The starting design is an 80-residue helical minibinder that rests mainly through its first two helices on a phosphoribosyltransferase domain-containing protein from unclassified Candidatus Omnitrophota.

Target sequence: MFLFAALTNLLYPPACRLCDAPSPAERTVCRRCERALPATLAPACQRCGVELRGAFDARMDCAACREAPRAFELARAPWRYAGPARLAIRRFKYRRRWRLGRWLADGMARTARESLPLGEVSAVVPVPLHGLKRWLGGGNPAEDLARPIARSLGKPCRPRALARTRWTATQTRLSWRERSRNVREAFTALPGDVRDRTILLVDDVLTSGATAHECALALKRAGATRVYVLTAARTPLDER

Starting binder sequence: MKEFERLIKGIKEISNDPEDYADLLVMFFKKYLKQRKFNSDEIKAIKKRIDKVIKELREVSPDAAEEVEKAFDEVLKELQ

A model of the two together, with the target as the first chain:
């Protein structure tokens, strides 16, 4: 018997990292919460992977992708950004990073294997942390996801291949809806890390897709051939 | 106080939703407020501005507002 582990369990009983209910120590997320995760369901947009409603053709682009061409070829996420998935991402980002981060990364890696042409991918690149978040002292959740994903896929991780322009005061007056239009020209890529490569760009959440688009533009300006996007969650269409 | 206001607004702008905003504010309290010294006039001004944030946040997410309020009260004890 492990006395230290038993004492630790009395002080800090094992619990589900999402609902805090008692849960076996070996499980990060309990069965109930795992089943409640809002998986992205078919039919889904061929480009950005968002769940489609009302349209029943299996291979459709969503209205946003039809209206605004993206610099990335495909985007995929295992979950919709809602309910338990939102909570998991927030808790990973701000509270209990490594266990939830590993768990999220495992789900993301499975989605990548099932739905992205990984044979083409030669580097995994995280979206760089926004300057204000870096100043606040947070780590980069995209990098914390990208590293274990890259290891699981057997691909190199290039966390410095893409850099963000300094955060500026002009971005502080923007509404949440306007921020996507003002992130362009925020990124610079290192040609030595990306030239002639297919890049897997990793982030925690895909919302409007504007950040991923600007990252993909920067990567392609530096010579990347293709850019695929992988996030833990994607904002549903009805929240646009 | 000009920098403080700019940072509060910037945090709201980069947040995904009110609960995300609350979490970023808690990080901000720990980074900006807990590790700096303020005179009594500055503390009063900071409290007034954060009370306004909590009030606005309570209108859309009472749970997020309570989280911010608890974290701010804890930091205030250390400033005084």
């Amino acid at each position: 018997m492990f006395l230290f582990a038993a004492l630790t369990n009395l002080l800090y009983p094992p619990a589900c990292r999402l609902c805090d209910a008692p849960s076996p120590a070996e499980r990060t997320v309990c069965r109930r919460c795992e089943r409640a995760l809002p998986a992205t369901l078919a039919p889904a947009c061929q480009r950005c992977g968002v769940e489609l409603r009302g349209a029943f053709d299996a291979r459709m682009d969503c209205a946003a992708c039809r209206e605004a061409p993206r610099a990335f070829e495909l985007a995929r996420a295992p979950w919709r950004y809602a309910g338990p998935a939102r909570l998991a991402i927030r808790r990973f980002k701000y509270r209990r990073r490594w266990r939830l981060g590993r768990w999220l990364a495992d789900g993301m890696a499975r989605t990548a294997r099932e739905s992205l042409p990984l044979g083409e991918v030669s580097a995994v690149v995280p979206v760089p942390l926004h300057g204000l978040k870096r100043w606040l002292g947070g780590g980069n959740p995209a990098e914390d996801l990208a590293r274990p994903i890259a290891r699981s896929l057997g691909k190199p991780c290039r966390p410095r291949a893409l850099a963000r322009t300094r955060w500026t005061a002009t971005q502080t007056r923007l509404s949440w809806r306007e921020r996507s239009r003002n992130v362009r020209e925020a990124f610079t890529a290192l040609p030595g890390d990306v030239r002639d490569r297919t890049i897997l760009l990793v982030d925690d959440v895909l919302t409007s897709g504007a950040t991923a688009h600007e990252c993909a533009l920067a990567l392609k300006r530096a010579g990347a051939t293709r850019v695929y996007v992988l996030t833990a969650a994607r904002t549903p269409l009805d929240e646009r | 106080m000009k920098e403080f206001e700019r940072l509060i607004k910037g945090i709201k702008e980069i947040s995904n939703d009110p609960e995300d905003y609350a979490d970023l504010l808690v990080m901000f309290f720990k980074k900006y407020l807990k590790q700096r010294k303020f005179n009594s006039d500055e503390i009063k001004a900071i409290k007034k501005r954060i009370d306004k944030v909590i009030k606005e946040l309570r209108e859309v997410s009472p749970d997020a507002a309570e989280e911010v309020e608890k974290a701010f009260d804890e930091v205030l004890k250390e400033l005084q």

The binder's Glu19, Asp20 and Asp23 form salt bridges with the target's Arg86, Lys93 and Arg90, respectively. Binder Ile14 lies against target His130, Leu132 and Lys133, while binder Met27, Phe28, Lys31 and Tyr32 cover the hydrophobic patch at target Trp135 and Leu136. All structures and binding outcomes here are computed predictions, not measurements. Each variant mutates the current lead, initially the starting design, and is compared with it; mutations are retained only where stated.

Following mutation of Ile11 to Lys and Glu13 to Leu, the binder is predicted to bind far less tightly. Originally, Ile11 grazes target Leu132, and Glu13 grazes target Trp176 and Arg179. The variant cannot be placed reliably. A charge beside a hydrophobic surface is a plausible cause, although the two mutations cannot be separated.

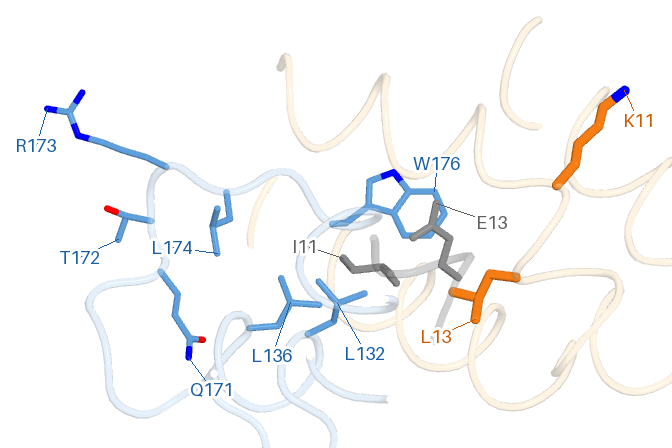
Ile11 to Lys and Glu13 to Leu near target Leu132, Leu136 and Trp176, with old side chains gray, new ones orange and target residues blue. Throughout, dashed lines are the polar contacts of just the one model drawn; only those that persist from model to model count as bonds in the text.

Were the binder to take on Arg6 to Asn and Asn16 to Lys, the predicted result would be improved binding. Loop residue 16 leaves target Tyr81 to form a salt bridge with target Asp204 and touch Val205, despite the like charge of target Lys93 nearby. Position 6 remains peripheral, and the binder shifts. The new charge pair may explain the gain, and this variant becomes the current lead.

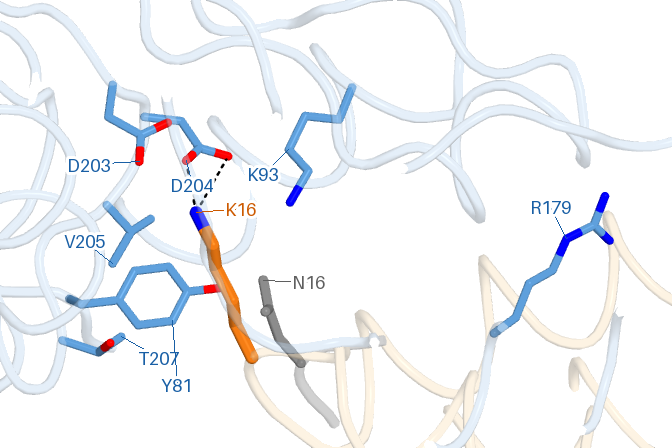
Asn16 to Lys with target Tyr81, Lys93, Asp204 and Val205.

As a result of Leu24 to Val and Glu67 to Pro, predicted affinity falls. The shorter valine in helix 2 keeps target Lys133 but loses Tyr94. Proline removes the salt bridges to target Arg90 and Arg95 and may also distort the binder's helix 4.

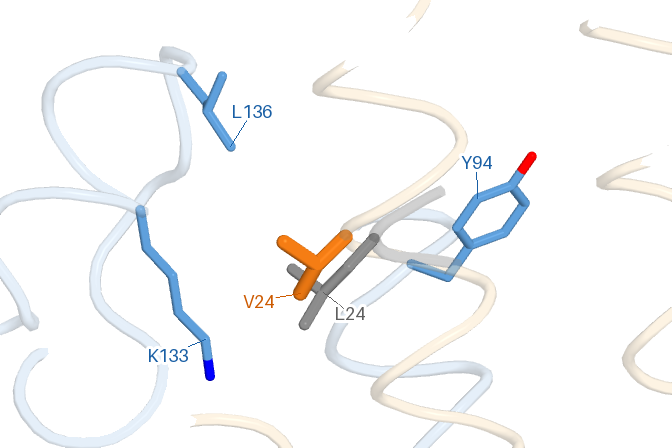
Leu24 to Val with target Tyr94, Lys133 and Leu136.

Mutating Ile14 to Leu and Asp17 to Glu is expected to weaken binding. Leucine keeps the same partners, but the longer acid at loop position 17 loses a hydrogen bond to target Tyr81 and a salt bridge to target Arg86. The pose also moves, suggesting that side-chain shape matters even when chemistry is conserved.

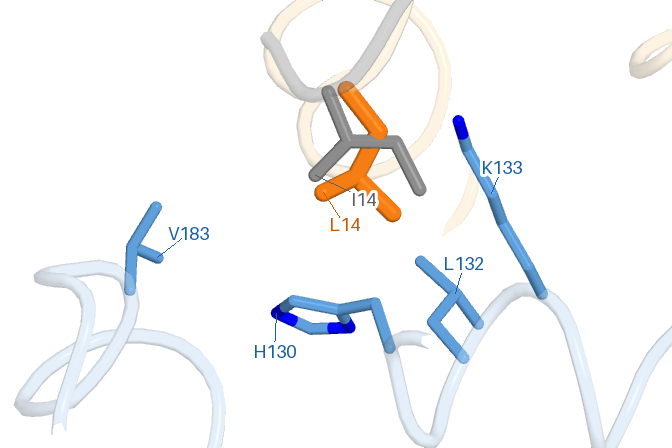
Ile14 to Leu with target His130, Leu132 and Lys133.

Combining Asp23 to Leu, Leu24 to Gln and Phe28 to Gln appears to impair modelled binding severely. No dependable complex emerges. These helix 2 mutations remove the acid paired with target Arg90 and put polar amides where hydrophobic side chains meet target Tyr94 and Leu136; any of them could contribute.

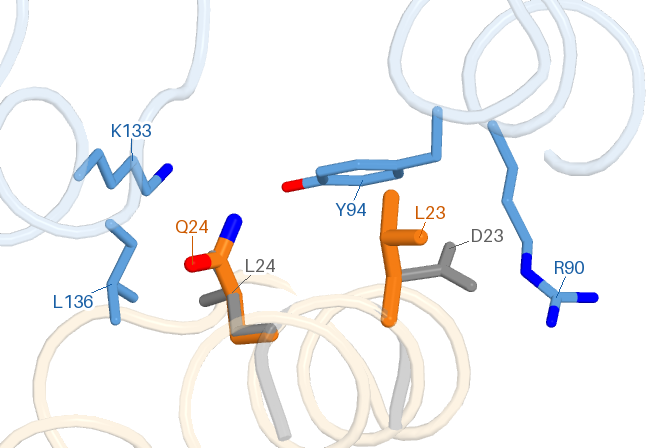
Asp23 to Leu and Leu24 to Gln, laid onto the current lead's pose, near target Arg90, Tyr94 and Lys133.

Predicted engagement of the target wanes in the variant carrying Ile11 to Leu and Lys31 to His. Leu11 makes fuller contact with target Leu132, but His31 keeps only Leu136 of the target's Trp135 and Leu136 pair. Lysine's long aliphatic stem may cover the tryptophan better than a compact ring does.

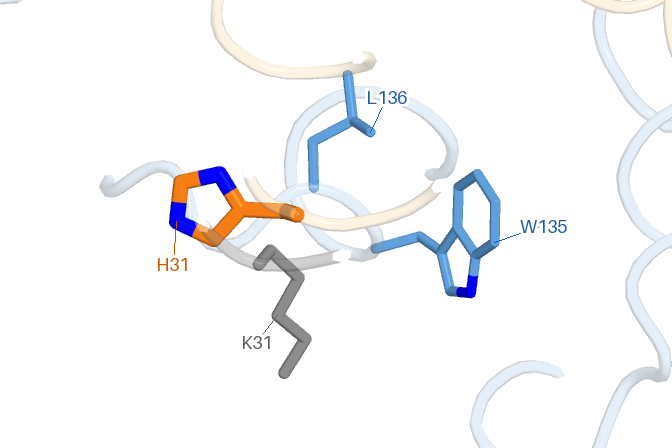
Lys31 to His with target Trp135 and Leu136.

Following Glu3 to Ala, Ile14 to Glu and Glu67 to Gln, the binder is expected to hold the target far more weakly. Ala3 loses target Trp176, and neutral Gln67 gives up the salt bridges to target Arg90 and Arg95. Glu14 hydrogen bonds to target His130 but abandons Leu132 and Lys133, probably a poor exchange for hydrophobic burial.

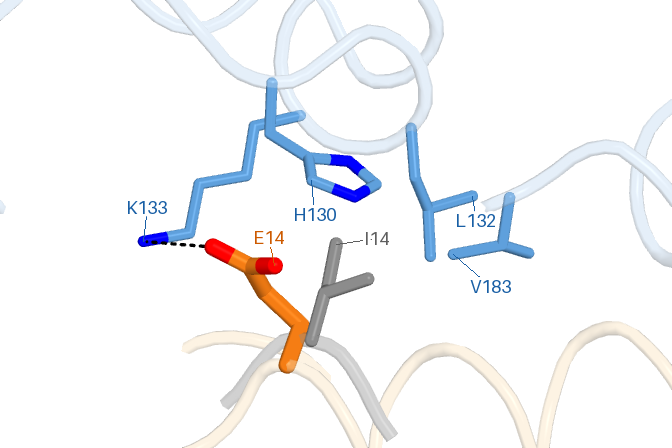
Ile14 to Glu with target His130, Leu132 and Lys133.

Were the binder to acquire Leu7 to Pro, Ile14 to Thr and Glu19 to Arg, the result would be a large predicted loss of binding. The variant's placement is uncertain, but each mutation offers a possible reason. Proline can disrupt helix 1, threonine offers less nonpolar surface, and arginine puts a positive charge where an acid pairs with target Arg86.

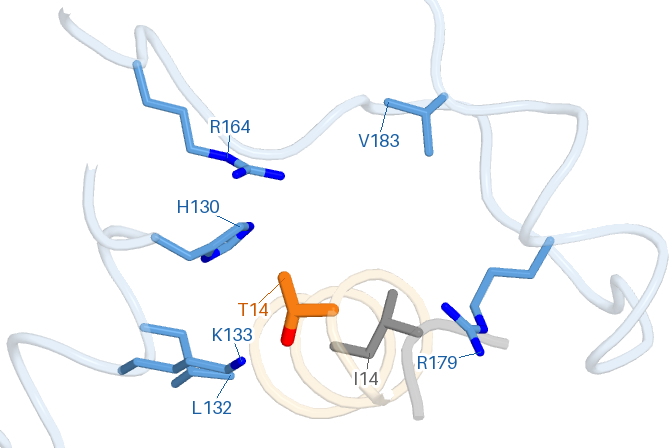
Ile14 to Thr with target His130, Leu132 and Lys133.

As a result of Glu19 to Asp, Arg36 to Asn and Phe38 to Trp, predicted affinity is essentially unchanged. Asp19 keeps target Arg86 and adds a salt bridge to Arg90 and a hydrogen bond to Tyr81. Asn36 removes a like charge near target Arg173, and position 38 makes no lasting contact. Losses between binder Leu7 and target Trp176, and binder Lys16 and target Val205, may offset the gains.

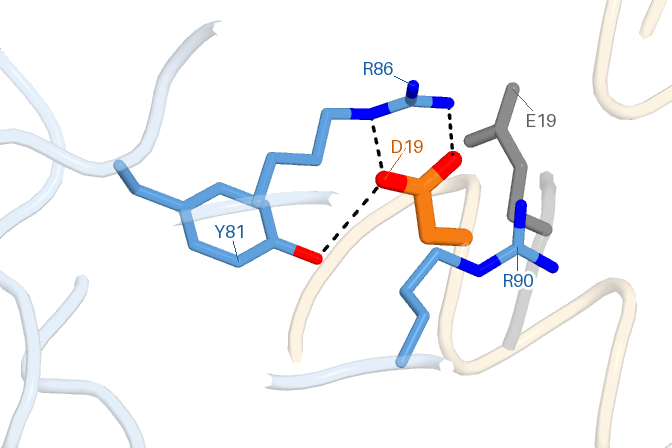
Glu19 to Asp with target Tyr81, Arg86 and Arg90.

Mutating Ile14 to Trp and Glu67 to Tyr is expected to weaken binding greatly. The variant finds no convincing position on the target. Tryptophan may be too bulky for the site at target His130, Leu132 and Lys133, while tyrosine cannot replace the salt bridges to target Arg90 and Arg95.

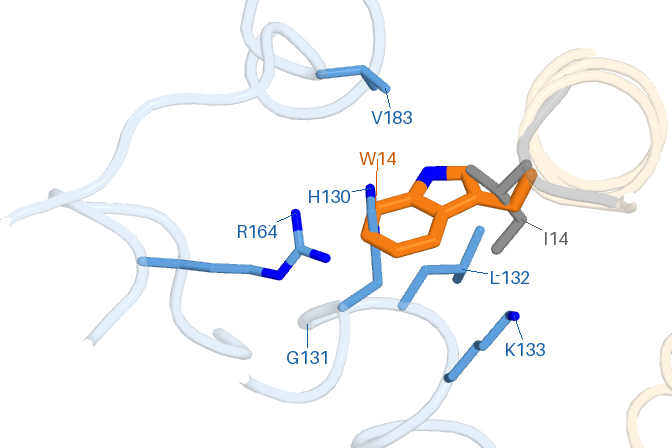
Ile14 to Trp, laid onto the current lead's pose, near target His130, Leu132 and Lys133.

Together, Lys9 to Asp, Asp20 to Glu and Asp63 to Glu appear to improve modelled binding. Glu20 bridges both Lys93 and Lys133 of the target and keeps the hydrogen bond to target Tyr94. Asp9 only brushes target Arg179, and Glu63 has no stable partner. Glutamate's reach at position 20 may help, though Asp20 also reaches target Lys133 in two earlier variants that bring no improvement. All three mutations enter the current lead.

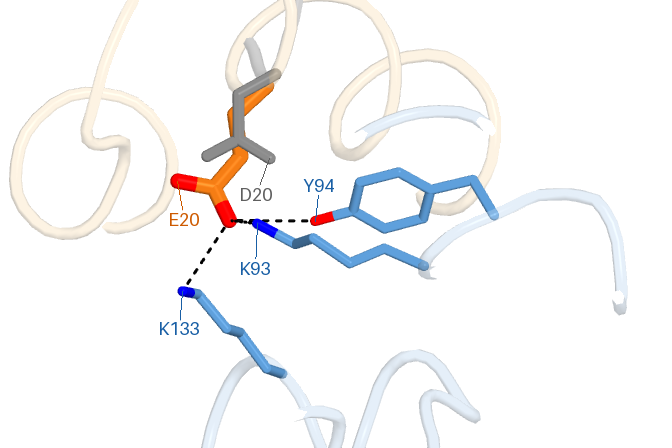
Asp20 to Glu with target Lys93, Tyr94 and Lys133.

Computed engagement drops sharply with Ile11 to Val and Phe28 to Arg. Both original residues contact target Leu136 in the current lead, and the variant has no trustworthy bound arrangement. Shrinking one and charging the other probably spoils the hydrophobic cover over that leucine.

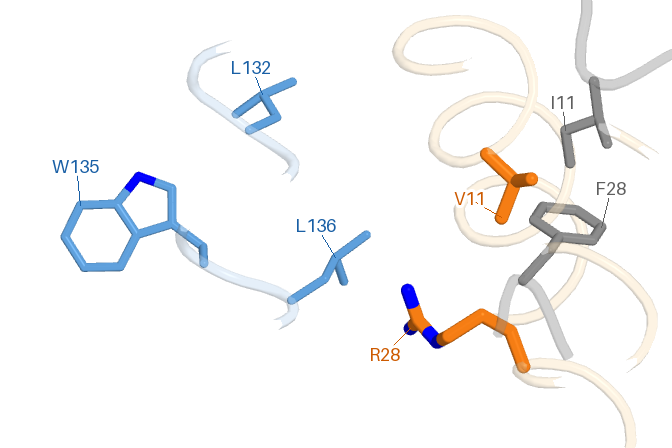
Ile11 to Val and Phe28 to Arg with target Leu132, Trp135 and Leu136.

Following Glu19 to Asp and Gln35 to Pro, the binder is predicted to bind more tightly. Asp19 again engages target Tyr81, Arg86 and Arg90, and binder Glu63 now pairs with that same Arg86. Pro35 sits in a loop without a persistent target contact. Since Asp19 earlier accompanies no net gain, the benefit may depend on the surrounding mutations or on proline stiffening the loop. This variant becomes the current lead.

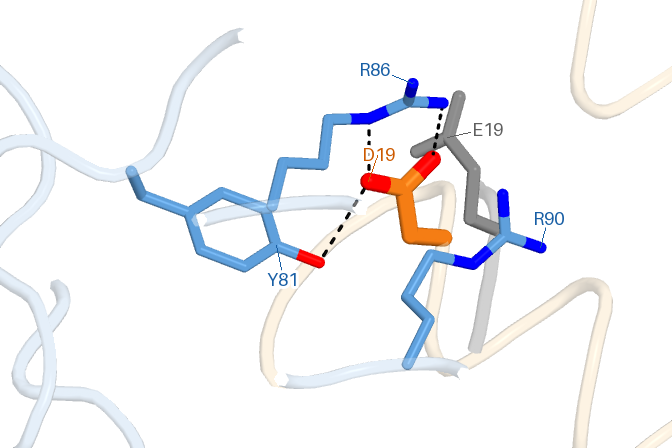
Glu19 to Asp beside target Tyr81, Arg86 and Arg90.

Were the binder to take on Leu7 to Met, Phe28 to Tyr and Glu63 to Asp, predicted binding would be much weaker. Met7 trades target Thr172 for Leu132, and binder Glu3 and Asn6 lose their hydrogen bonds to that threonine. Tyr28 still meets target Leu136, but the shorter Asp63 loses the salt bridge to target Arg86. Helices 1 and 4 may thus both be less well anchored.

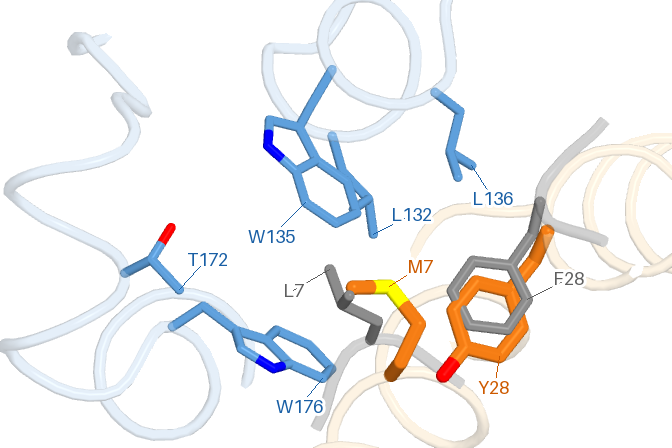
Leu7 to Met and Phe28 to Tyr with target Leu132, Trp135, Leu136 and Thr172.

As a result of Lys30 to Asp and Ala45 to Val, computed affinity stays about the same. Neither position, in helices 2 and 3 respectively, touches the target consistently before or after, which may explain why even a charge reversal is tolerated. Binder Glu3 and Leu7 lose target Thr172, suggesting that those contacts are dispensable.

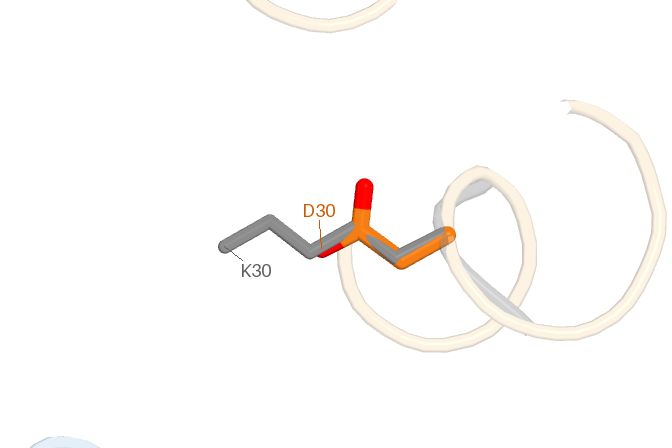
Lys30 to Asp, with no target residue close enough to be drawn.

Mutating Leu24 to Val and Glu63 to Tyr is expected to weaken binding severely. Valine loses target Leu136, and Tyr63 rests against target Arg90 instead of pairing with Arg86. Binder Glu20 also loses its salt bridge to target Lys93, which binder Asp23 takes up. Both Val24 variants fare worse, but each also removes a helix 4 acid, so valine's share is unresolved.

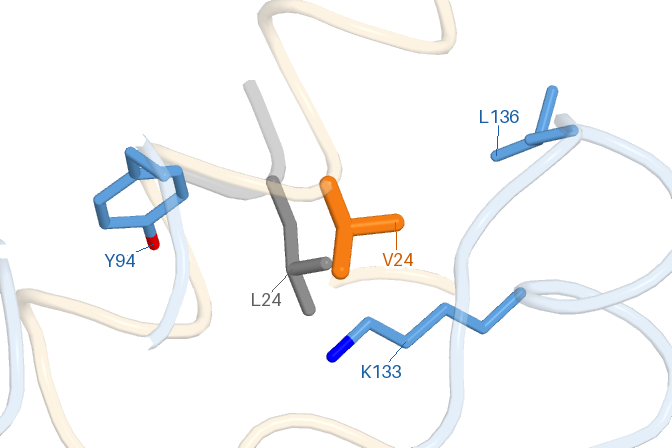
Leu24 to Val beside target Tyr94, Lys133 and Leu136.

The best design overall carries Arg6 to Asn, Lys9 to Asp, Asn16 to Lys, Glu19 to Asp, Asp20 to Glu, Gln35 to Pro and Asp63 to Glu. It is predicted to bind far better than the starting design, with a confidently modelled interface.

Final binder sequence: MKEFENLIDGIKEISKDPDEYADLLVMFFKKYLKPRKFNSDEIKAIKKRIDKVIKELREVSPEAAEEVEKAFDEVLKELQ

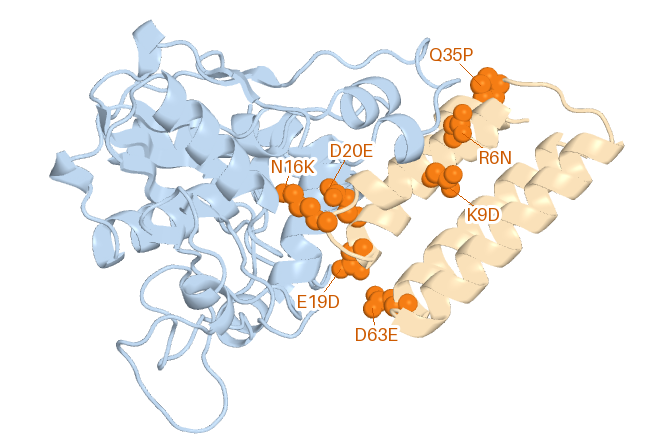
The final complex, with the target pale blue, the binder pale orange and side chains that differ from the start as orange spheres.

The predictions favor a binder that meets the target's Arg86, Arg90, Lys93 and Lys133 with acids of suitable length: aspartate at binder positions 19 and 23, and glutamate at 20, 63 and 67. They also favor lysine at 16, facing target Asp203 and Asp204. Against the target's surface from His130 to Leu136, they prefer close nonpolar contact from binder Leu7, Ile11, Ile14, Leu24, Met27 and Phe28, supported by Lys31 and Tyr32. Because mutations always come in groups, individual preferences remain inferences. With that caveat, the predictions argue against charging or reshaping these hydrophobic residues, removing the interface acids, or putting proline in the contacting helices.